How can a small protein grip an exposed strand where oily side chains sit beside polar groups? It must cover the hydrophobic surface while replacing the hydrogen bonds to water that it displaces. A 66-residue minibinder faces this problem on a fimbrial-type adhesion domain-containing protein from Enterobacteriaceae.

Target sequence: MALALFISNALVPVPGLAAGSQDTINFSVTGTIIRPSCNIEAPSVVKLGTFNRQDLSIAGANSASIPVLVKLTGCTAGLSEATAQFSGQPYDNGAMGTAIYANQAENGAGDLGLQLINFDGKPLVNLANGVSYSVPIKADTHSGMLSLIARMYSPLGKPTAGDFSSSVTINFIYP

Starting binder: MELLLFKKIAEDLYRLVERDPKTGKLKYIFVGIDEDGTQRVFTFDKDKEISDEEGIKLYEEEKKKQ

Predicted structure:
């Protein structure tokens, strides 16, 4: 808004004042308010492959891990952290829904869910629906990386035949 | 699976090493990022640790089969 007009220092001719010869220096004050942010580079689809029911025959068994890398680039200078918020369909309304996501495929395999966990050298955390996770931003490169693994998880060890699909949204919040 | 190691081994190429608890063998999982942002994932079973150079070769050879 240019409402900070200039009442104080606009023009040489001021009514009612006797003034000598003076040069007027005009300058503008401009500023931009920038919300902190990063560009996000991530796969839109992660293929887990097929599963072998024999490999998932024990309660709590999981498939082999598939890495998922989410790059944060071009981050606002001074940003040292971003928070990833995970959301998706929880596996159930009980304790398992706080750990893994539901299989949303039509004619989907039963007793099978999506487990996402951090893969960055820190203690392992299930990145389930409603979980927040901190991603450090490197000051020298203005970048960070959220490193995840995805795998199928069988709570009962009795998966049935069928497809697998689960959709997860990651929202980034900047301080 | 027991997660052992994660490392960047080349530009836009990362490696995960896991141990299969049933067999004790190592799983080498490579994730590479193409210029369009597409991630390619290749997995190899190994009896022994391999060097980063061998890992890069395995990734590039597998990529050519695509």
């Amino acid at each position: 808004m240019a409402l900070a007009l200039f009442i104080s220092n606009a023009l040489v001719p001021v009514p009612g004042l006797a003034a000598g010869s003076q040069d007027t220096i005009n300058f503008s004050v401009t500023g931009t308010i920038i919300r902190p942010s990063c560009n996000i580079e991530a796969p839109s689809v992660v293929k887990l492959g097929t599963f072998n029911r024999q490999d998932l025959s024990i309660a709590g068994a999981n498939s082999a891990s598939i890495p998922v890398l989410v790059k944060l680039t071009g981050c606002t200078a001074g940003l040292s952290e971003a928070t990833a918020q995970f959301s998706g369909q929880p596996y159930d309304n009980g304790a398992m829904g706080t750990a893994i996501y539901a299989n949303q495929a039509e004619n989907g395999a039963g007793d099978l869910g999506l487990q996402l966990i951090n893969f960055d050298g820190k203690p392992l955390v299930n990145l389930a629906n409603g979980v927040s996770y901190s991603v450090p931003i490197k000051a020298d490169t203005h970048s960070g990386m959220l490193s995840l693994i995805a795998r199928m998880y069988s709570p009962l060890g009795k998966p049935t035949a069928g497809d697998f699909s689960s959709s997860v949204t990651i929202n980034f919040i900047y301080p | 699976m027991e997660l052992l190691l994660f490392k960047k081994i080349a530009e836009d190429l990362y490696r995960l090493v896991e141990r299969d608890p049933k067999t004790g063998k190592l799983k080498y999982i490579f994730v590479g990022i193409d210029e369009d942002g597409t991630q390619r994932v290749f997995t190899f079973d190994k009896d022994k640790e391999i060097s980063d150079e061998e890992g890069i070769k395995l990734y590039e050879e597998e990529k050519k089969k695509q």

Initially, the binder's strands lay Leu3, Phe6, Tyr14, Leu16, Ile29, Val31 and Ile33 over target Pro67, Leu69, Phe119, Met145 and Ile149. Binder Glu18 hydrogen-bonds to target Ser65, and binder Gln39 to the backbone of target Leu69.

Every structure and every shift in binding here comes from computation, not measurement. Each candidate makes swaps in the reference, the best binder so far, and is compared with it.

## Candidate 1

Is the Glu18Asp/Gln39Thr variant expected to keep, gain or lose binding?

Result: Likely to lose binding, so the starting design remains the reference. Glu18 on the binder's second strand and Gln39 on its fourth supply the hydrogen bonds just described. Shorter side chains may fail to reach those partners, but the candidate has no reliable placement to confirm this.

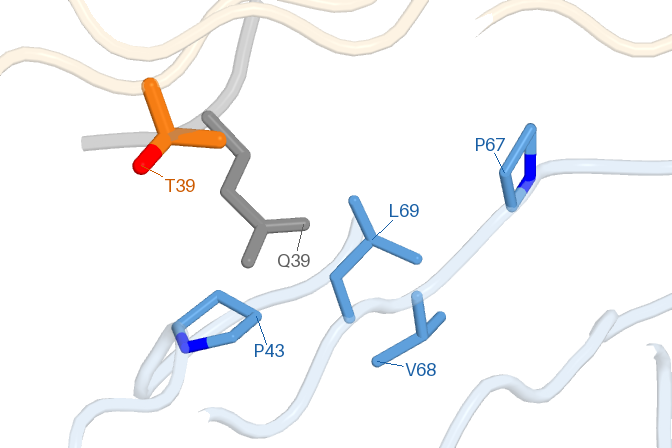
Gln39Thr overlaid on the reference pose, with the old side chain gray, the new one orange, and target Pro43, Pro67, Val68 and Leu69 blue. In every panel, a dashed line is a polar contact in that particular model; the description keeps to bonds found in a majority of the models.

## Candidate 2

Ile29Thr: keep or toss, binding-wise?

Result: Keep; predicted binding improves greatly, making this the reference. Both residues rest on target Pro67 from the third strand, and binder Leu16 now also meets target Ser65. Threonine retains the branching that suits a strand but is smaller and more polar, which may let the sheet settle closer.

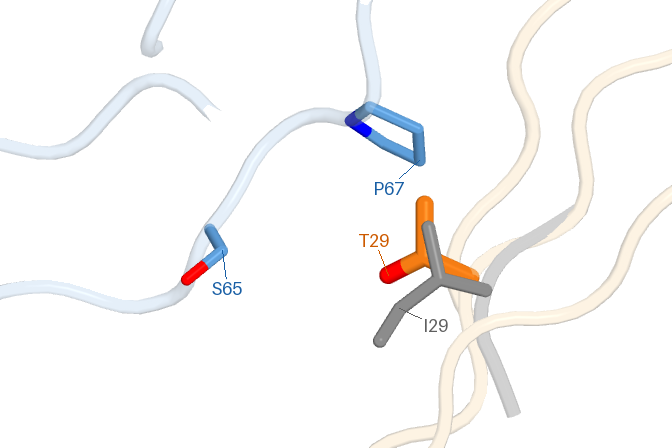
Ile29Thr beside target Ser65 and Pro67.

## Candidate 3

Is the predicted effect of Arg15Met/Lys27His on affinity positive, negative or null?

Result: Positive, and both swaps carry forward. Binder position 15, on the second strand, makes no lasting target contact either way, while His27 on the third leans on target Ala64 as lysine does. Binder Ile33 loses touch with target Leu69. These contacts do not explain the gain, and neither swap can claim it alone.

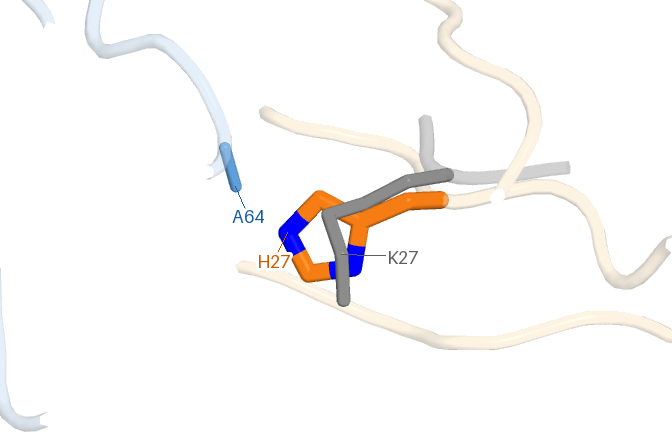
Lys27His beside target Ala64.

## Candidate 4

Should we expect Leu16Glu/Glu18Gln/Gln39Pro/Asp52Ala to keep, gain or lose binding?

Result: Likely to lose a great deal. The binder adopts a different pose. Its Leu16 covers target Ser65, Pro67 and Phe119, whereas Glu16 hydrogen-bonds to Ser65 and forms a salt bridge with target Arg151. Binder Gln18 and Pro39 lack their predecessors' hydrogen bonds, and helix position 52 stays off the interface. The new ion pair apparently cannot repay these losses.

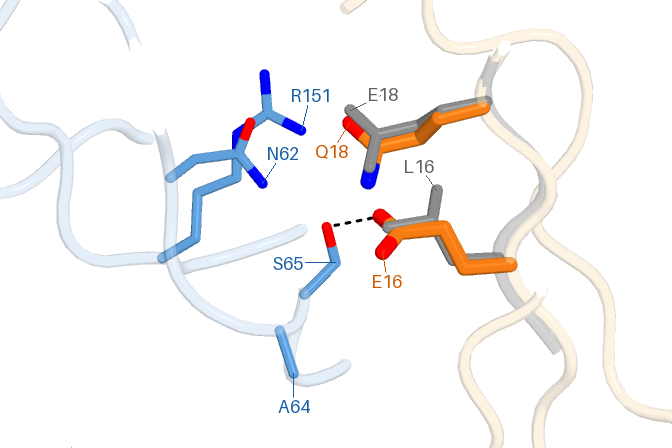
Leu16Glu/Glu18Gln near target Asn62, Ala64, Ser65 and Arg151, with the old binder overlaid on the new pose.

## Candidate 5

Glu18Met/Lys22Tyr: keep or toss?

Result: Toss; modelled binding worsens sharply, and no dependable pose emerges. In the reference, binder Glu18 hydrogen-bonds to both the side chain and backbone of target Ser65. Lys22, in a binder loop, bonds to the backbone of target Gln54 and pairs with target Asp55. Methionine cannot replace those Ser65 bonds and tyrosine has no positive charge, so either swap could contribute.

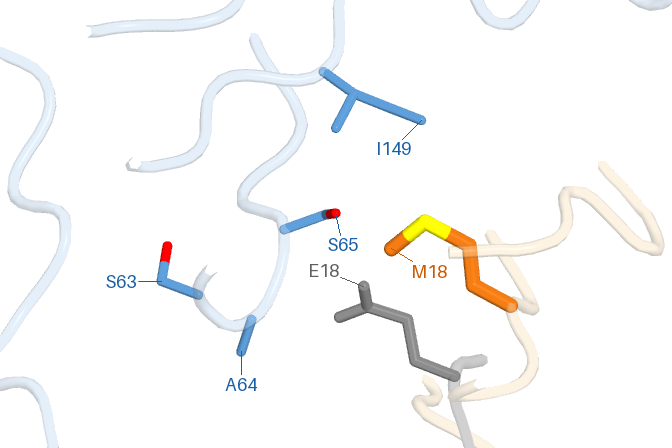
Glu18Met with target Ser63, Ala64, Ser65 and Ile149.

## Candidate 6

Is the computed effect of Leu5Ala on affinity positive, negative or null?

Result: About null, and the reference keeps Leu5. Either side chain at this first-strand position only grazes target Phe119, so trimming it probably removes little useful surface.

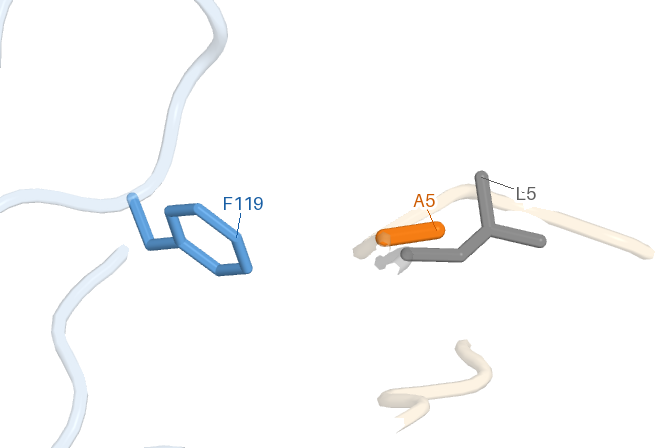
Leu5Ala near target Phe119.

## Candidate 7

Is His27Arg/Val31Ala expected to keep, gain or lose binding?

Result: Likely to lose binding, so the reference stands. On the third strand, Arg27 still meets target Ala64, and Ala31 touches target Leu69 as well as Pro67. Binder Ile33 and Gln39 also gain packing against Leu69, while binder Phe6 trades target Pro67 for Ser147. Added contacts evidently need not mean a better fit, and the two swaps cannot be separated here.

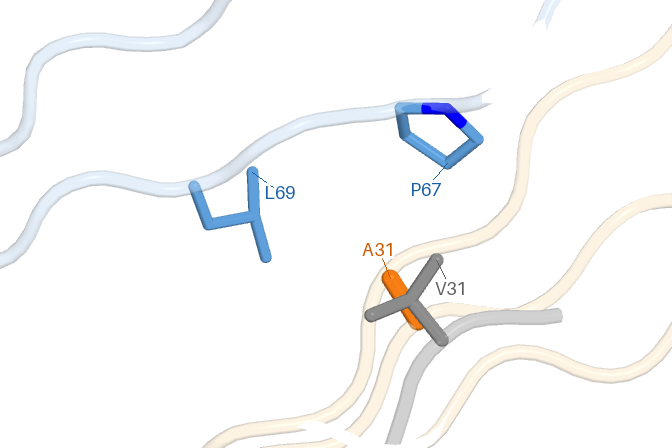
Val31Ala beside target Pro67 and Leu69.

## Candidate 8

Val31Ala/Val41Thr/Thr43Ser/Lys64Ala: keep or toss, binding-wise?

Result: Keep; predicted binding improves, and all four swaps enter the reference. Binder Ala31 stays on target Pro67, while Thr41 on the fourth strand eases away from target Ile66. Binder positions 43 and 64 make no persistent contact.

Elsewhere, binder Leu16 reaches target Ile149, binder Ile33 regains target Leu69, and binder Gln39 leaves target Pro43 and adds a hydrogen bond to the Pro67 backbone. The sheet may be seating more snugly, though no single swap earns the credit.

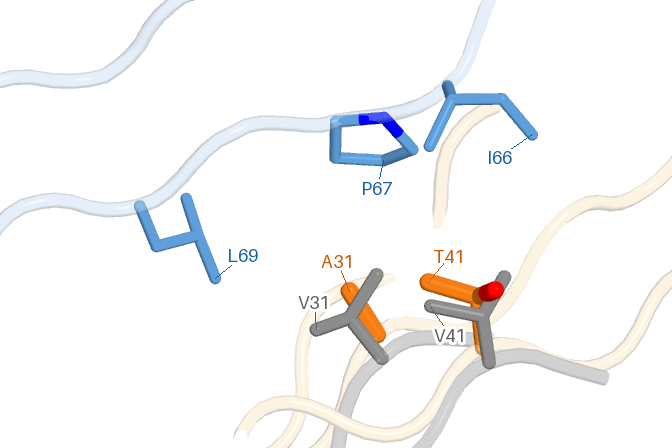
Val31Ala/Val41Thr with target Ile66, Pro67 and Leu69.

## Candidate 9

Does Glu18Leu/Thr29Ile/Ala31Gly/Gln39Pro have a positive, negative or null effect on predicted affinity?

Result: Strongly negative, with no convincing docked arrangement. Leucine cannot reproduce binder Glu18's bonds to target Ser65, nor can proline donate hydrogen bonds to the target backbone as Gln39 can. Over target Pro67, the favorable Ile29Thr swap is undone and glycine removes a side chain. Glycine and proline also tend to destabilize strands, so several causes are plausible.

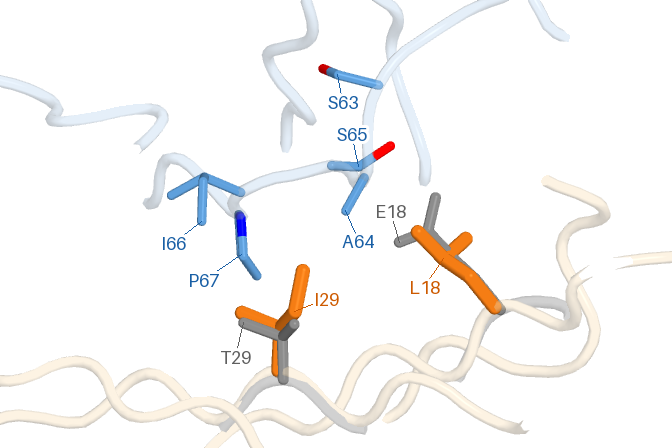
Glu18Leu/Thr29Ile overlaid on the reference pose, along target Ser63 through Pro67.

## Candidate 10

Would you expect Phe6Leu/Leu16Glu to keep, gain or lose binding?

Result: Likely to lose heavily, and the binder cannot be placed with confidence. In the reference, Phe6 on the first strand covers target Pro67, Leu69 and Phe119, while Leu16 on the second covers target Ser65, Pro67, Phe119 and Ile149. Shrinking one and charging the other probably spoils this hydrophobic cluster, since stripping water from a carboxylate is costly.

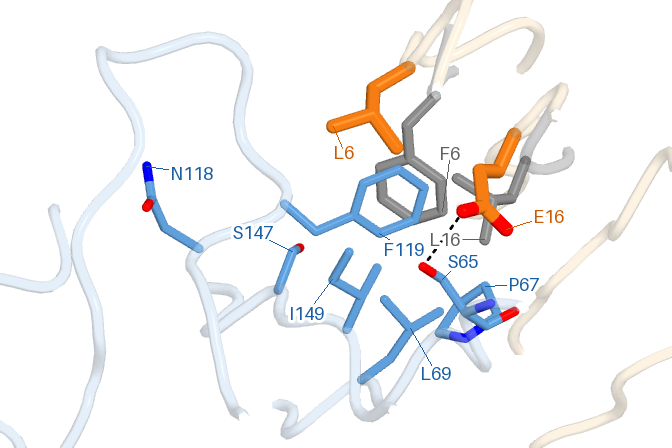
Phe6Leu/Leu16Glu among target residues including Pro67, Leu69, Phe119 and Ile149.

## Candidate 11

His27Phe: keep or toss?

Result: Toss; computed binding worsens. Binder His27 now only brushes target Ala64. Phenylalanine presses against it, but binder Leu16 loses target Ile149. The larger ring may gain contact at the rim at the expense of the central fit.

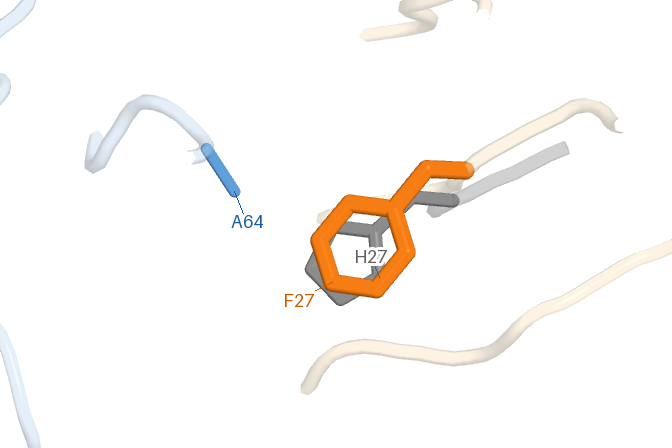
His27Phe beside target Ala64.

## Candidate 12

Is the expected effect of Met1Ser/Phe6Tyr/Leu16Lys/Gln39Leu on affinity positive, negative or null?

Result: Negative by a wide margin, with no trustworthy pose. Binder Tyr6 and Lys16 would bring a hydroxyl and a charge to the oily patch around target Phe119. The binder's Leu39 lacks glutamine's amide for bonding to the backbone of target Pro67 and Leu69, and its Ser1 offers target Ala64 less surface than methionine. Any of these could matter.

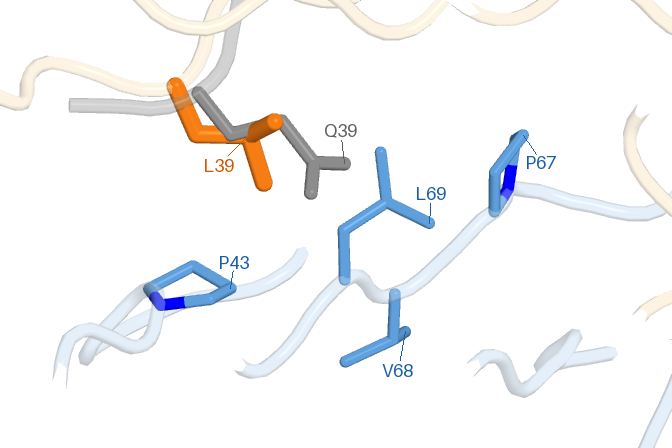
Gln39Leu overlaid on the reference pose, near target Pro43, Pro67, Val68 and Leu69.

## Candidate 13

Is Met1Phe/Leu3Glu/Phe6Trp/Glu18Gln predicted to keep, gain or lose binding?

Result: Likely to lose a great deal. Much survives: binder Phe1 touches target Ala64, Trp6 retains phenylalanine's partners, and Gln18 still hydrogen-bonds to target Ser65. On the binder's first strand, however, Glu3 abandons target Phe119 and Ile149 for a hydrogen bond to Ser65 and a salt bridge with Arg151. Binder Leu16 also loses Ile149. Uncovering this hydrophobic surface is a plausible cause, though no swap is isolated.

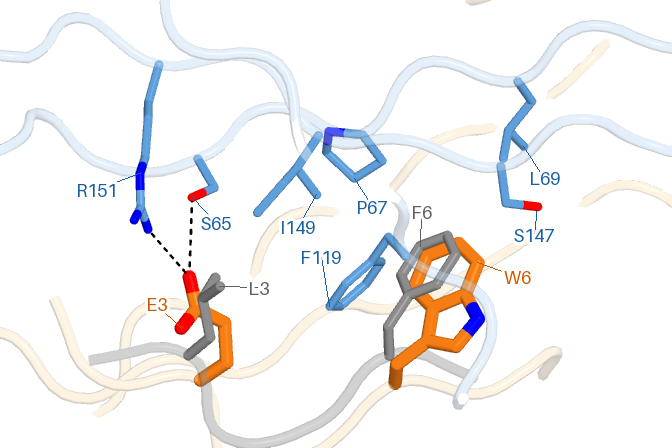
Leu3Glu/Phe6Trp among target residues including Ser65, Pro67, Phe119, Ile149 and Arg151.

## Candidate 14

Leu5Glu/Leu16Glu/Ile33Thr/Gln39Pro: keep or toss, binding-wise?

Result: Toss; predicted binding falls steeply, leaving the pose uncertain. Binder position 5 is peripheral, but Glu16 again puts charge in the hydrophobic center, and Pro39 cannot supply glutamine's bonds. Binder Thr33 also offers less nonpolar surface where isoleucine lies against target Leu69 and Lys71. The damage may be cumulative.

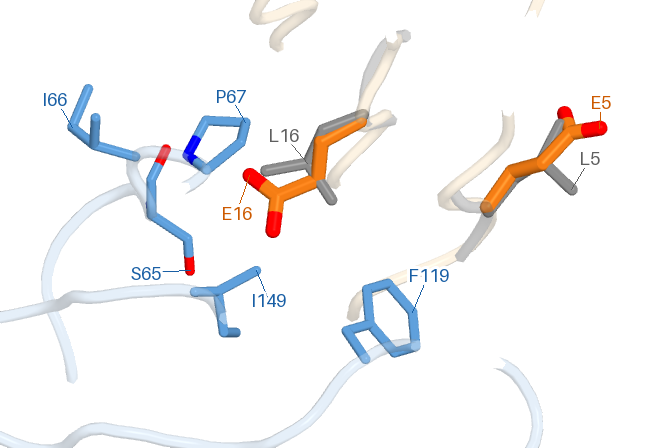
Leu5Glu/Leu16Glu overlaid on the reference pose, with target Ser65, Ile66, Pro67, Phe119 and Ile149.

## Candidate 15

Is the modelled effect of His27Phe/Ala31Ile on affinity positive, negative or null?

Result: Negative. Binder Phe27 meets target Ala64, Ile31 extends to target Leu69, and Gln39 gains packing against target Pro43 and Leu69. Yet Gln39 loses its bond to the target Pro67 backbone, and binder Leu16 loses target Ile149. Extra bulk may prop the sheet away, but His27Phe is unfavorable alone, so the share due to Ile31 is unknown.

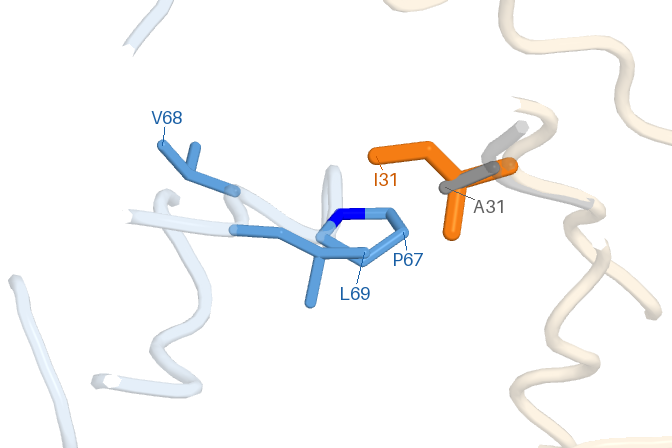
Ala31Ile beside target Pro67, Val68 and Leu69.

## Candidate 16

Should Leu16Ile/Glu18Arg be expected to keep, gain or lose binding?

Result: Likely to lose badly, with no reliable placement. Binder Ile16 remains hydrophobic but branches nearer the backbone, which may fit target Phe119 and Ile149 less well. Binder Arg18 replaces a hydrogen-bond acceptor at target Ser65 with a long, positive donor. Either change could be responsible.

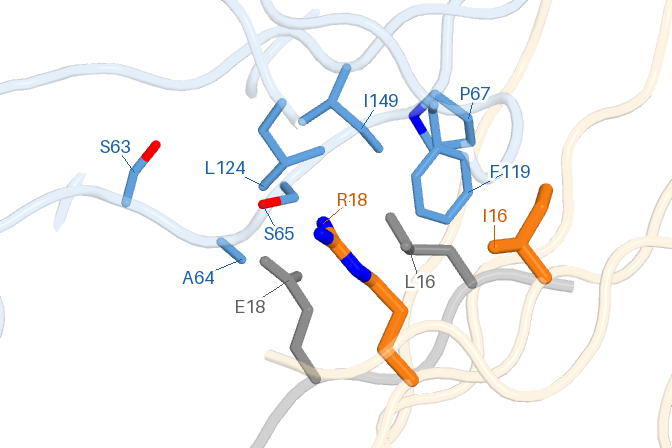
Leu16Ile/Glu18Arg among target residues including Ala64, Ser65, Pro67, Phe119 and Ile149.

## What the target asks for

The best design is candidate 8, predicted to bind far better than the start. It carries Arg15Met/Lys27His/Ile29Thr/Val31Ala/Val41Thr/Thr43Ser/Lys64Ala.

Final binder: MELLLFKKIAEDLYMLVERDPKTGKLHYTFAGIDEDGTQRTFSFDKDKEISDEEGIKLYEEEKAKQ

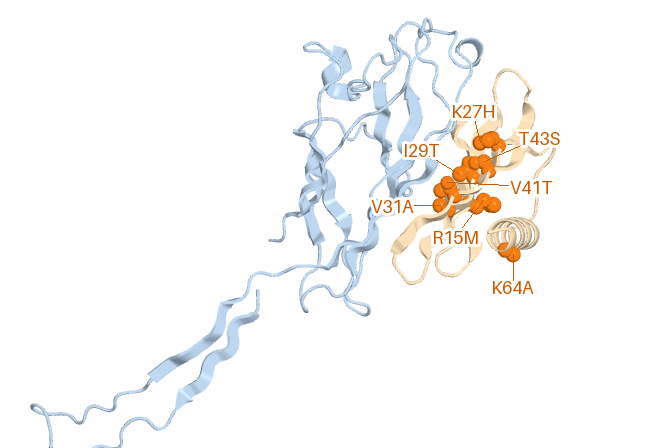
The final complex, with the target pale blue, the binder pale orange, and side chains that differ from the start as orange spheres.

The predictions favor a hydrophobic center, with binder Leu3, Phe6 and Leu16 covering the patch formed by target Pro67, Phe119 and Ile149. Binder Tyr14 and Ile33 extend that cover over target Leu69. Around it, they favor hydrogen-bonding side chains with enough reach: binder Glu18 for target Ser65, and binder Gln39 for the backbone of target Pro67 and Leu69. Binder Asp12 and Lys22 add polar links to target Lys71 and Gln54, respectively. These preferences rest on modelled contacts and combined swaps.

Against target Pro67, the predictions favor modest size. Binder Thr29 is the only gain traced to a single swap, while Ala31 appears in both a better and a worse combination. They argue against phenylalanine at binder position 27 and, less directly, against charge at 3 or 16, proline at 39, and giving up the hydrogen bonds at 18 or 39. Above all, they favor keeping the hydrophobic patch covered over trading that cover for a salt bridge to target Arg151.